# Mutating a helical minibinder against ribosomal protein uL5

The target was bacterial uL5, a protein of the large ribosomal subunit. Its binding site ran from a group of strands, past a short helical stretch, to a loop rich in hydrophobic residues and lysines.

Target sequence: MSKNASDVVKKSRLEELYVNKLRPELQKNLNLSNIMEVPKLDKIVINVGVKEAVADSRILNTVIQTIDSIAGQKSVKTLAKKSIAGFKIREDMPIGVRVTLRRKKMYDFLDKLINIALPKVRDFQGVPTKFDGRGNYNLGIKEWIIFPEVDSNIEKTFGLNITICMTGGSNANSYELLKVFGMPFKRN

Starting binder, 66 residues in three helices: DLEEEMQRLAIYIIYIIEENGDVDEAYRFLRRLRRLMDASKSDNPDEEKAYEELEEEAEKMYEEQQ

The predicted pose of the binder on its target:
């Protein structure tokens, strides 16, 4: 028999894995009586600082296009909120690029990050366990070339700052969530 | 161009502060900026004041993330 008509919308591999397997496993591992208490992914924010844009606006457009490809959706410019006269910085000067991923695109990105991009990091020894005290995880990627969407012809490489926002309200819960998704945390 | 590089460093520090990024990186860029300011020998009070503002913002950020 063919698939059910109600399954027309394709879910991410990680979303299906979470619902069917990881959520019950986490409930047991964290000793949670209510499945609604189990931590889950909320959103992923990708940020890039583009200090070079002050001299060449074409670089900003290149970064925007590249981040759009990595994320699978349109990104937005980030602009300076204040002027700082001592260094000739004006309000509304472009300083970076940001995109926020939710739902399917969020899970697809996380899958790509863990299983494709991170293994390409030079001398990879794991990611740090730095959380923000509210259960959100921050990860810096030095060279965006580890993502397959990045054109090898682009001469300049940029770093990404990736923020994974999760429910659950604690660093310990968020750590366990990312661990079961396969996040390669450093030992120690 | 020393002045241009100082501007680029300051922009990146502002980016970190405004996007609530990695405070350790903000301090690293502040140290680089200080080195360039010292190398320029300009003794520019506007640059010193701006540097102090950036340093204060990074410190607030550090305290909030503790």
């Amino acid at each position: 028999m063919s698939k059910n008509a109600s399954d027309v919308v394709k879910k991410s591999r990680l979303e299906e894995l979470y619902v069917n397997k990881l959520r019950p496993e986490l409930q047991k591992n964290l000793n949670l009586s209510n499945i609604m208490e189990v931590p889950k992914l909320d959103k992923i924010v990708i940020n890039v600082g583009v200090k070079e844009a002050v001299a060449d606006s074409r670089i900003l457009n290149t970064v925007i296009q590249t981040i759009d490809s990595i994320a699978g959706q349109k990104s937005v410019k980030t602009l300076a909120k204040k002027s700082i006269a001592g260094f000739k910085i004006r309000e509304d000067m472009p300083i970076g690029v940001r995109v926020t991923l939710r739902r399917k695109k969020m899970y697809d990105f996380l899958d790509k990050l863990i299983n494709i991009a991170l293994p390409k990091v030079r001398d990879f020894q794991g990611v740090p366990t730095k959380f923000d005290g509210r259960g959100n995880y921050n990860l810096g990627i030095k060279e965006w070339i580890i993502f397959p969407e990045v054109d090898s012809n682009i001469e300049k490489t940029f770093g990404l700052n990736i923020t994974i926002c999760m429910t659950g309200g604690s660093n310990a819960n968020s750590y366990e969530l990312l661990k079961v998704f396969g996040m390669p945390f450093k030992r120690n | 161009d020393l002045e241009e590089e100082m501007q680029r460093l300051a922009i990146y520090i502002i980016y970190i502060i405004e996007e609530n990024g990695d405070v350790d990186e903000a301090y690293r860029f502040l140290r680089r900026l200080r080195r360039l300011m010292d190398a320029s020998k300009s003794d520019n009070p506007d640059e010193e004041k701006a540097y102090e503002e950036l340093e204060e913002e990074a410190e607030k950020m550090y305290e909030e993330q503790q």

All structures and binding outcomes here came from computation, and none was measured.

Binder helix 1 made most of the starting interface. Its I11 and I14 met hydrophobic target side chains, while its Q7, Y15 and E18 hydrogen-bonded to the target backbone. Residues from all three binder helices surrounded target F87. Each step mutated the best design so far and was compared with it.

## Step 1: E19D+L33Y+A50I

E19D+L33Y+A50I was predicted to be very harmful. Binder E19 had formed a salt bridge with target R98, while binder L33 and A50 had lain against target F87. The variant could not be placed reliably. A shorter acid may have fallen short of the arginine, or the larger side chains may have crowded the ring, but these effects could not be separated.

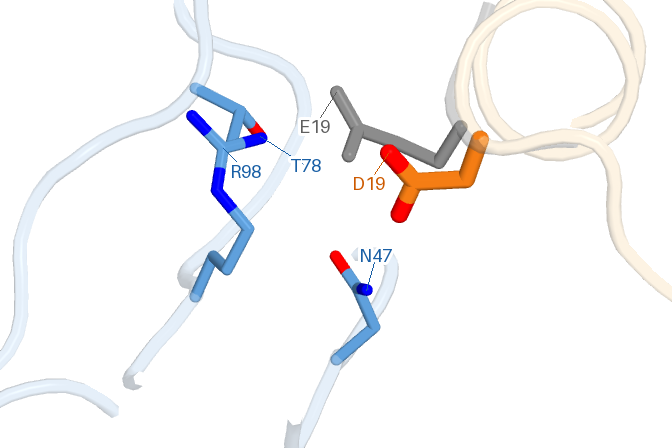
E19D overlaid on the earlier pose, with the old side chain gray, the new one orange and target N47, T78 and R98 blue. Each close-up shows one of several predicted models, with close polar atoms joined by dashes; some don't hold up in repeat predictions, and the text doesn't count them.

## Step 2: Y51F

Y51F was predicted to be harmless, but offered no gain and was not kept. With or without its hydroxyl, the binder's ring only grazed target F87, suggesting that the hydroxyl did little for the interface.

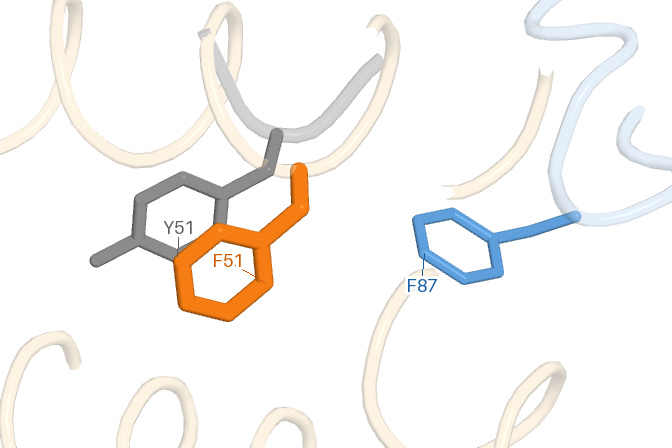
Y51F beside target F87.

## Step 3: E4D+Y15D+E47S

The E4D+Y15D+E47S variant was expected to be a far weaker binder. Binder Y15 had rested along target N47, V48 and G49, hydrogen-bonding to the backbone of V48 and G49. Binder E47 had contacted target F87, whereas binder E4 had hardly reached target A55. No dependable bound model emerged. Losing the tyrosine was a plausible cause, though it had not changed alone.

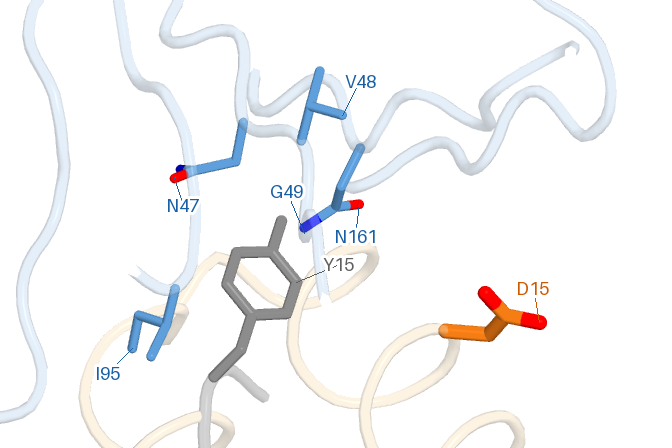
Y15D overlaid on the earlier pose, with target N47, V48, G49, I95 and N161.

## Step 4: R8A

R8A was expected to make little difference and was set aside. Alanine retained the arginine's contact with target K51, and binder A50 picked up one with target G86. The long, positively charged side chain thus appeared dispensable.

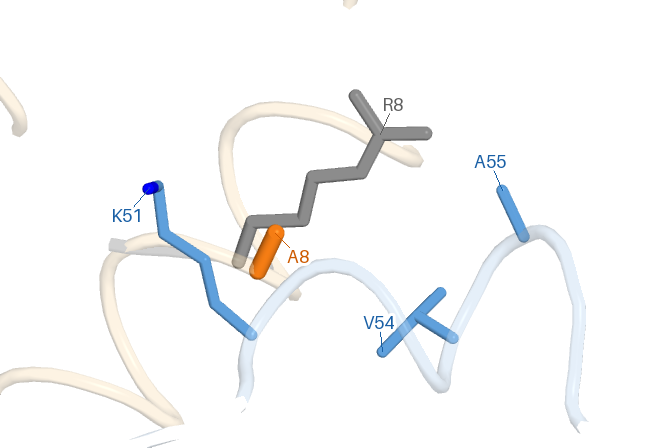
R8A near target K51, V54 and A55.

## Step 5: Y15E

On its own, Y15E was expected to hurt badly. The binding position again became uncertain, this time from changing binder Y15 alone. Glutamate probably could not replace the broad aromatic surface lying along target N47 to G49, or the hydrogen bonds to that backbone. The same reasoning would fit the aspartate in step 3.

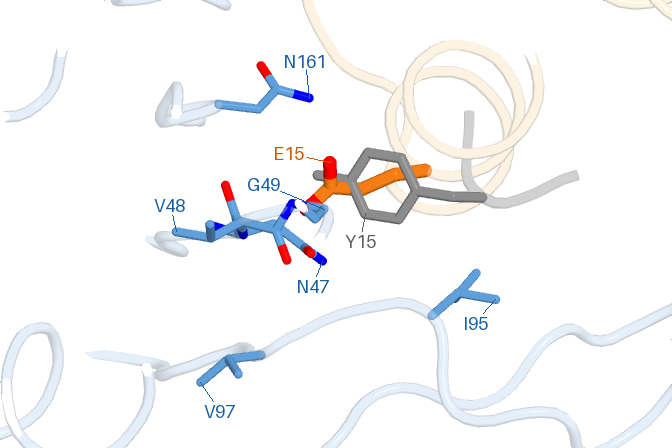
Y15E with target N47, V48, G49, I95, V97 and N161.

## Step 6: R8M

R8M was predicted to be helpful, and the variant became the best design so far. Methionine stayed against target K51 and also reached target V54. Since alanine had removed the charge without benefit, the gain more likely came from extending a flexible, nonpolar side chain onto the valine.

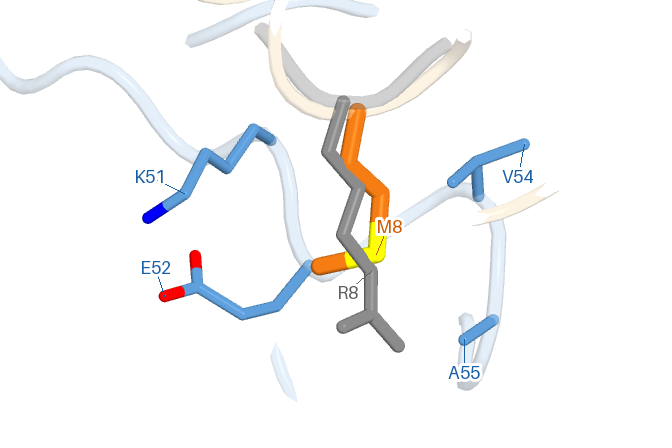
R8M beside target K51, E52, V54 and A55.

## Step 7: E47Q

Adding E47Q left predicted binding about the same, so it was not retained. Glutamine preserved the contact with target F87 and added packing and a backbone hydrogen bond at target G86. Meanwhile, binder L54 lost touch with target I84 and F87, which may have offset the gain.

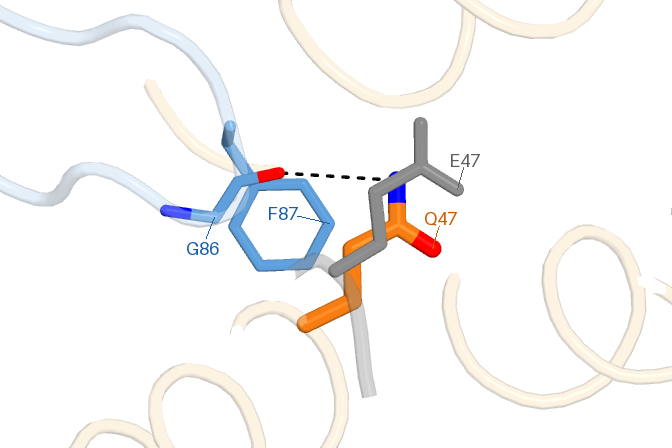
E47Q next to target G86 and F87.

## Step 8: A50G

With A50G, the design was expected to be a stronger binder, and the mutation was carried forward alongside R8M. Alanine had pressed against target F87, whereas glycine only skimmed target I84 and F87. Binder Y15 also lost its hydrogen bond to target V48, and binder E19 its contact with target N47.

These losses did not explain the improvement. Removing the methyl group might have given the target loop room to settle, although glycine usually costs a helix some stability.

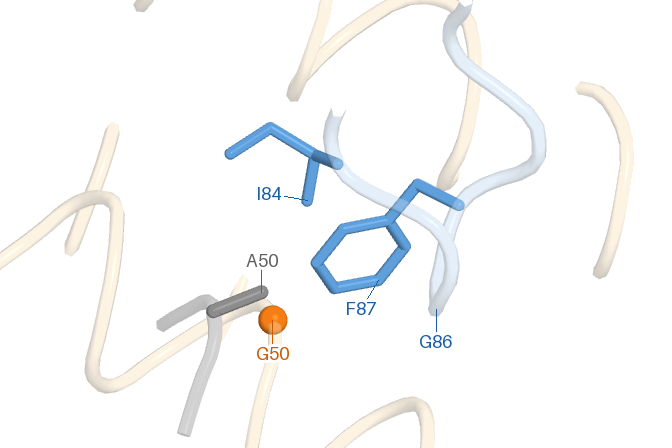
A50G with target I84, G86 and F87.

## Step 9: E3R+Q7F+E47L

E3R+Q7F+E47L was expected to hurt severely. Binder E3 had paired with target K88, binder Q7 had hydrogen-bonded to the backbone of target F87 and K88, and binder E47 had touched that same phenylalanine. The variant had no trustworthy placement. Arginine may have repelled the lysine, and a phenylalanine side chain could not supply glutamine's hydrogen bonds, but no single mutation could be blamed.

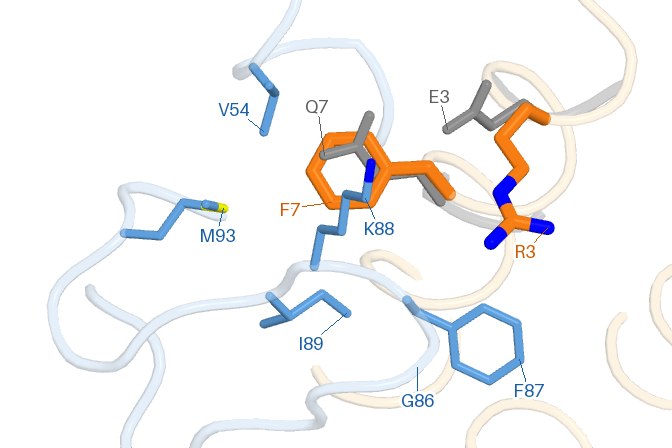
Q7F and E3R with target V54, G86, F87, K88, I89 and M93.

## Step 10: E4W+Q7T+G50M

A much weaker binder was also expected from E4W+Q7T+G50M. The complex was too uncertain to reveal new contacts. Threonine may have been too short to reach the target backbone as binder Q7 had, while methionine put bulk near target F87, where trimming had been favored. Tryptophan's effect at the edge, near target A55, was unknown.

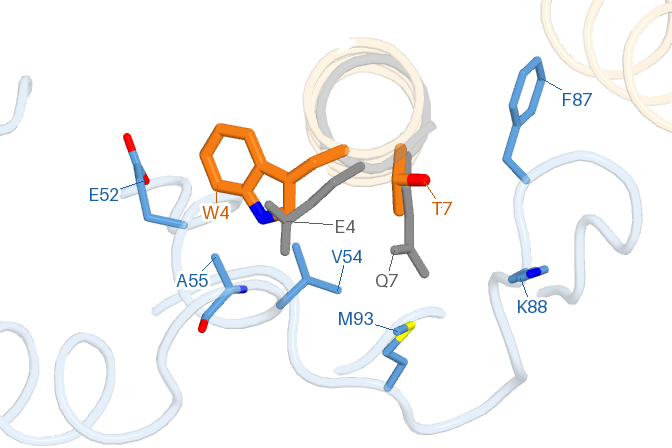
Q7T and E4W overlaid on the earlier pose, with target E52, V54, A55, F87, K88 and M93.

## Step 11: E47Q

E47Q, now on the R8M+A50G background, was predicted to be neutral and was again left out. Glutamine contacted target G86 as well as F87, and binder E19 regained target N47. Binder M8 lost a contact with target E52, and binder E3 its salt bridge to target K88, suggesting that this bridge was not essential.

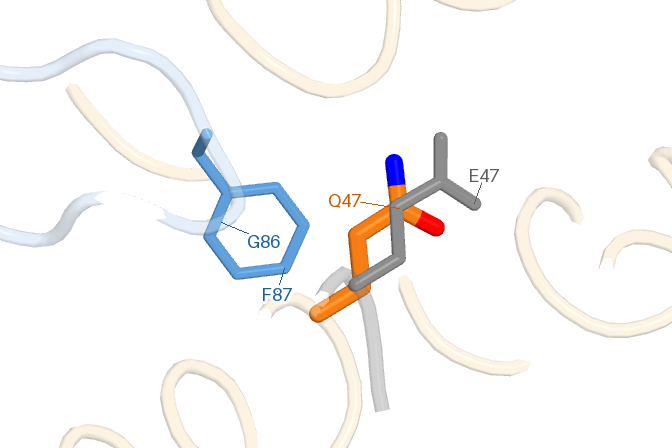
E47Q alongside target G86 and F87.

## Step 12: E3M+Q7I+I11R

E3M+Q7I+I11R was predicted to be strongly harmful. Binder I11 had nestled among target K51, V54, I89 and I95. Arginine traded target I95 for M93 and hydrogen-bonded to the backbone of target K88, but probably paid for bringing charge into a hydrophobic patch.

Binder I7 touched target F87 and K88 without glutamine's hydrogen bonds, binder M3 gave up the salt bridge, and binder M6 and M8 lost packing. New contacts from helix 3 to target A85 and K82 evidently did not compensate for the combined changes.

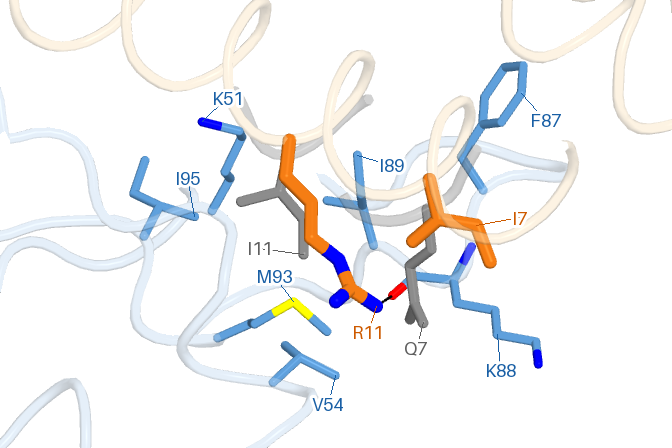
I11R and Q7I among target K51, V54, F87, K88, I89, M93 and I95.

## Step 13: Q7M

Q7M was expected to give a weaker binder. Methionine kept the contact with target V54 and lay against target K88 and M93, but the hydrogen bonds to the loop backbone disappeared. Despite some new packing elsewhere, this single mutation suggested that the amide was worth more than added nonpolar surface. That also fitted the earlier combinations containing phenylalanine, threonine or isoleucine here.

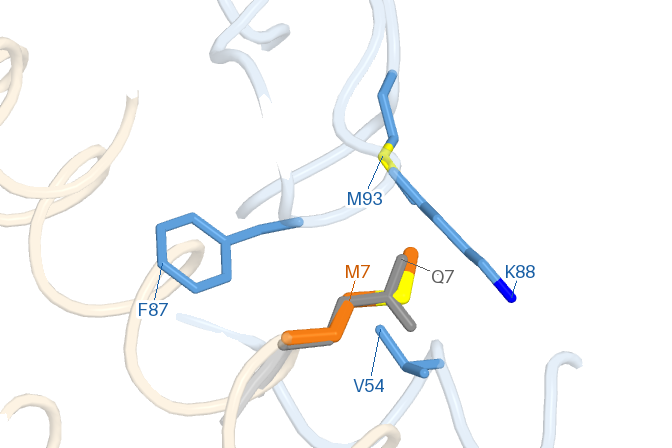
Q7M near target V54, F87, K88 and M93.

## Step 14: E3S+Y12L+Y51Q

Together, E3S+Y12L+Y51Q were expected to hurt greatly. Binder Y12 had covered target G49 and K51, but leucine scarcely reached the lysine. Binder S3 made no lasting contact, and binder Q51 remained at the fringe of target F87. Since the bridge from binder E3 had seemed expendable, lost packing at position 12 or a disturbed binder fold around position 51 looked likelier causes, though neither was isolated.

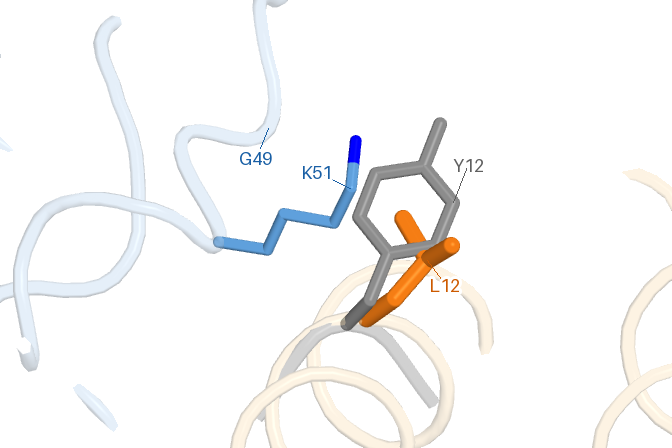
Y12L beside target G49 and K51.

## Step 15: A10M+I14Q+E18K

A10M+I14Q+E18K was predicted to be highly harmful. Binder A10 had adjoined target F87, binder I14 had met target I84 and I89, and binder E18 had hydrogen-bonded to the backbone of target K81. No convincing complex was obtained. Crowding at the ring, polarity against the isoleucines and positive charge beside the lysine could each have contributed.

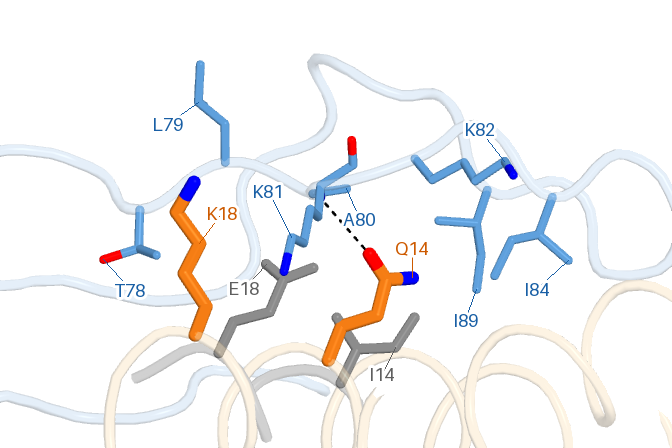
E18K and I14Q with target T78 to K82, I84 and I89.

## Step 16: Y12E+N20T+E47Q

Y12E+N20T+E47Q was expected to help, and all three mutations joined the best design so far. Binder E12 gave up tyrosine's contact with target G49 but stayed against target K51 and formed a salt bridge with it. Binder T20 settled onto target N161, which asparagine had only brushed, and binder Q47 hydrogen-bonded to the backbone of target G86.

Nearby, binder Y15 gained hydrogen bonds to target V48 and N161, and binder I14 reached target I95. Binder E3 lost its salt bridge, while target F87 lost its hydrogen bond with binder Q7 and its contact with binder L54. Because E47Q alone had twice appeared neutral, the benefit probably involved Y12E, N20T or the combination.

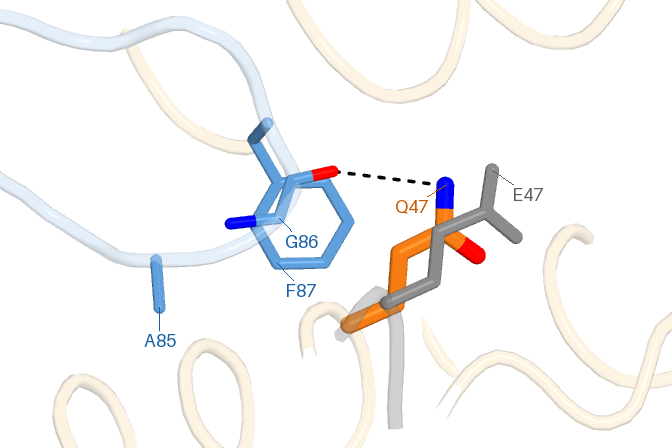
E47Q with target A85, G86 and F87.

## Step 17: D22Q

D22Q was expected neither to help nor to hurt, and was not adopted. In a binder loop, D22 had formed a salt bridge with target K130, whereas glutamine made only glancing contact with target N138 and N161. Binder Q7 recovered its hydrogen bond to target F87. Either the changes balanced or the bridge contributed little.

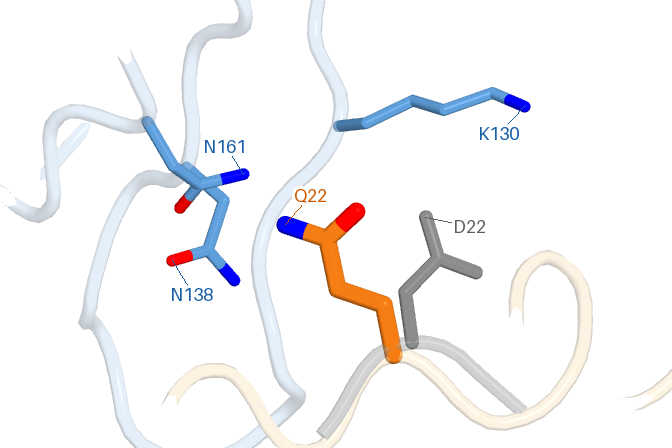
D22Q near target K130, N138 and N161.

## The final design and what uL5 wants from a binder

The best design overall carried R8M+Y12E+N20T+E47Q+A50G. It was expected to be a far stronger binder than the starting design, and its interface was modelled with confidence.

Final sequence: DLEEEMQMLAIEIIYIIEETGDVDEAYRFLRRLRRLMDASKSDNPDQEKGYEELEEEAEKMYEEQQ

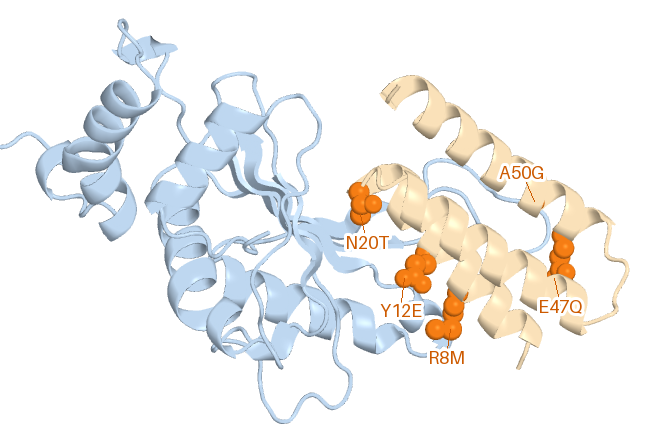
The final complex, with the target pale blue, the binder pale orange and side chains that differ from the start as orange spheres.

The predictions favored a helix that combined hydrophobic packing with hydrogen bonds to the target backbone. Single mutations gave the clearest support for binder Y15 along the target's N47 to G49 strand, binder Q7 at the backbone of target K88, and binder M8 against target V54. Around target F87, they favored tiny glycine at binder position 50, with binder M6, A10, L33 and M37 providing a nonpolar surround.

Evidence from combined mutations was less specific. It favored hydrophobic side chains at binder positions 11 and 14, glutamates at 12, 18 and 19 facing target K51, K81 and R98, and threonine at 20 against target N161. Binder position 47 accepted glutamate or glutamine, and the salt bridges from binder E3 and D22 appeared optional.

The predictions argued against an acid at binder position 15 and against losing the amide at 7. More tentatively, they disfavored polar or charged residues at binder positions 11 and 14, extra bulk around target F87, and positive charge facing the target's lysines.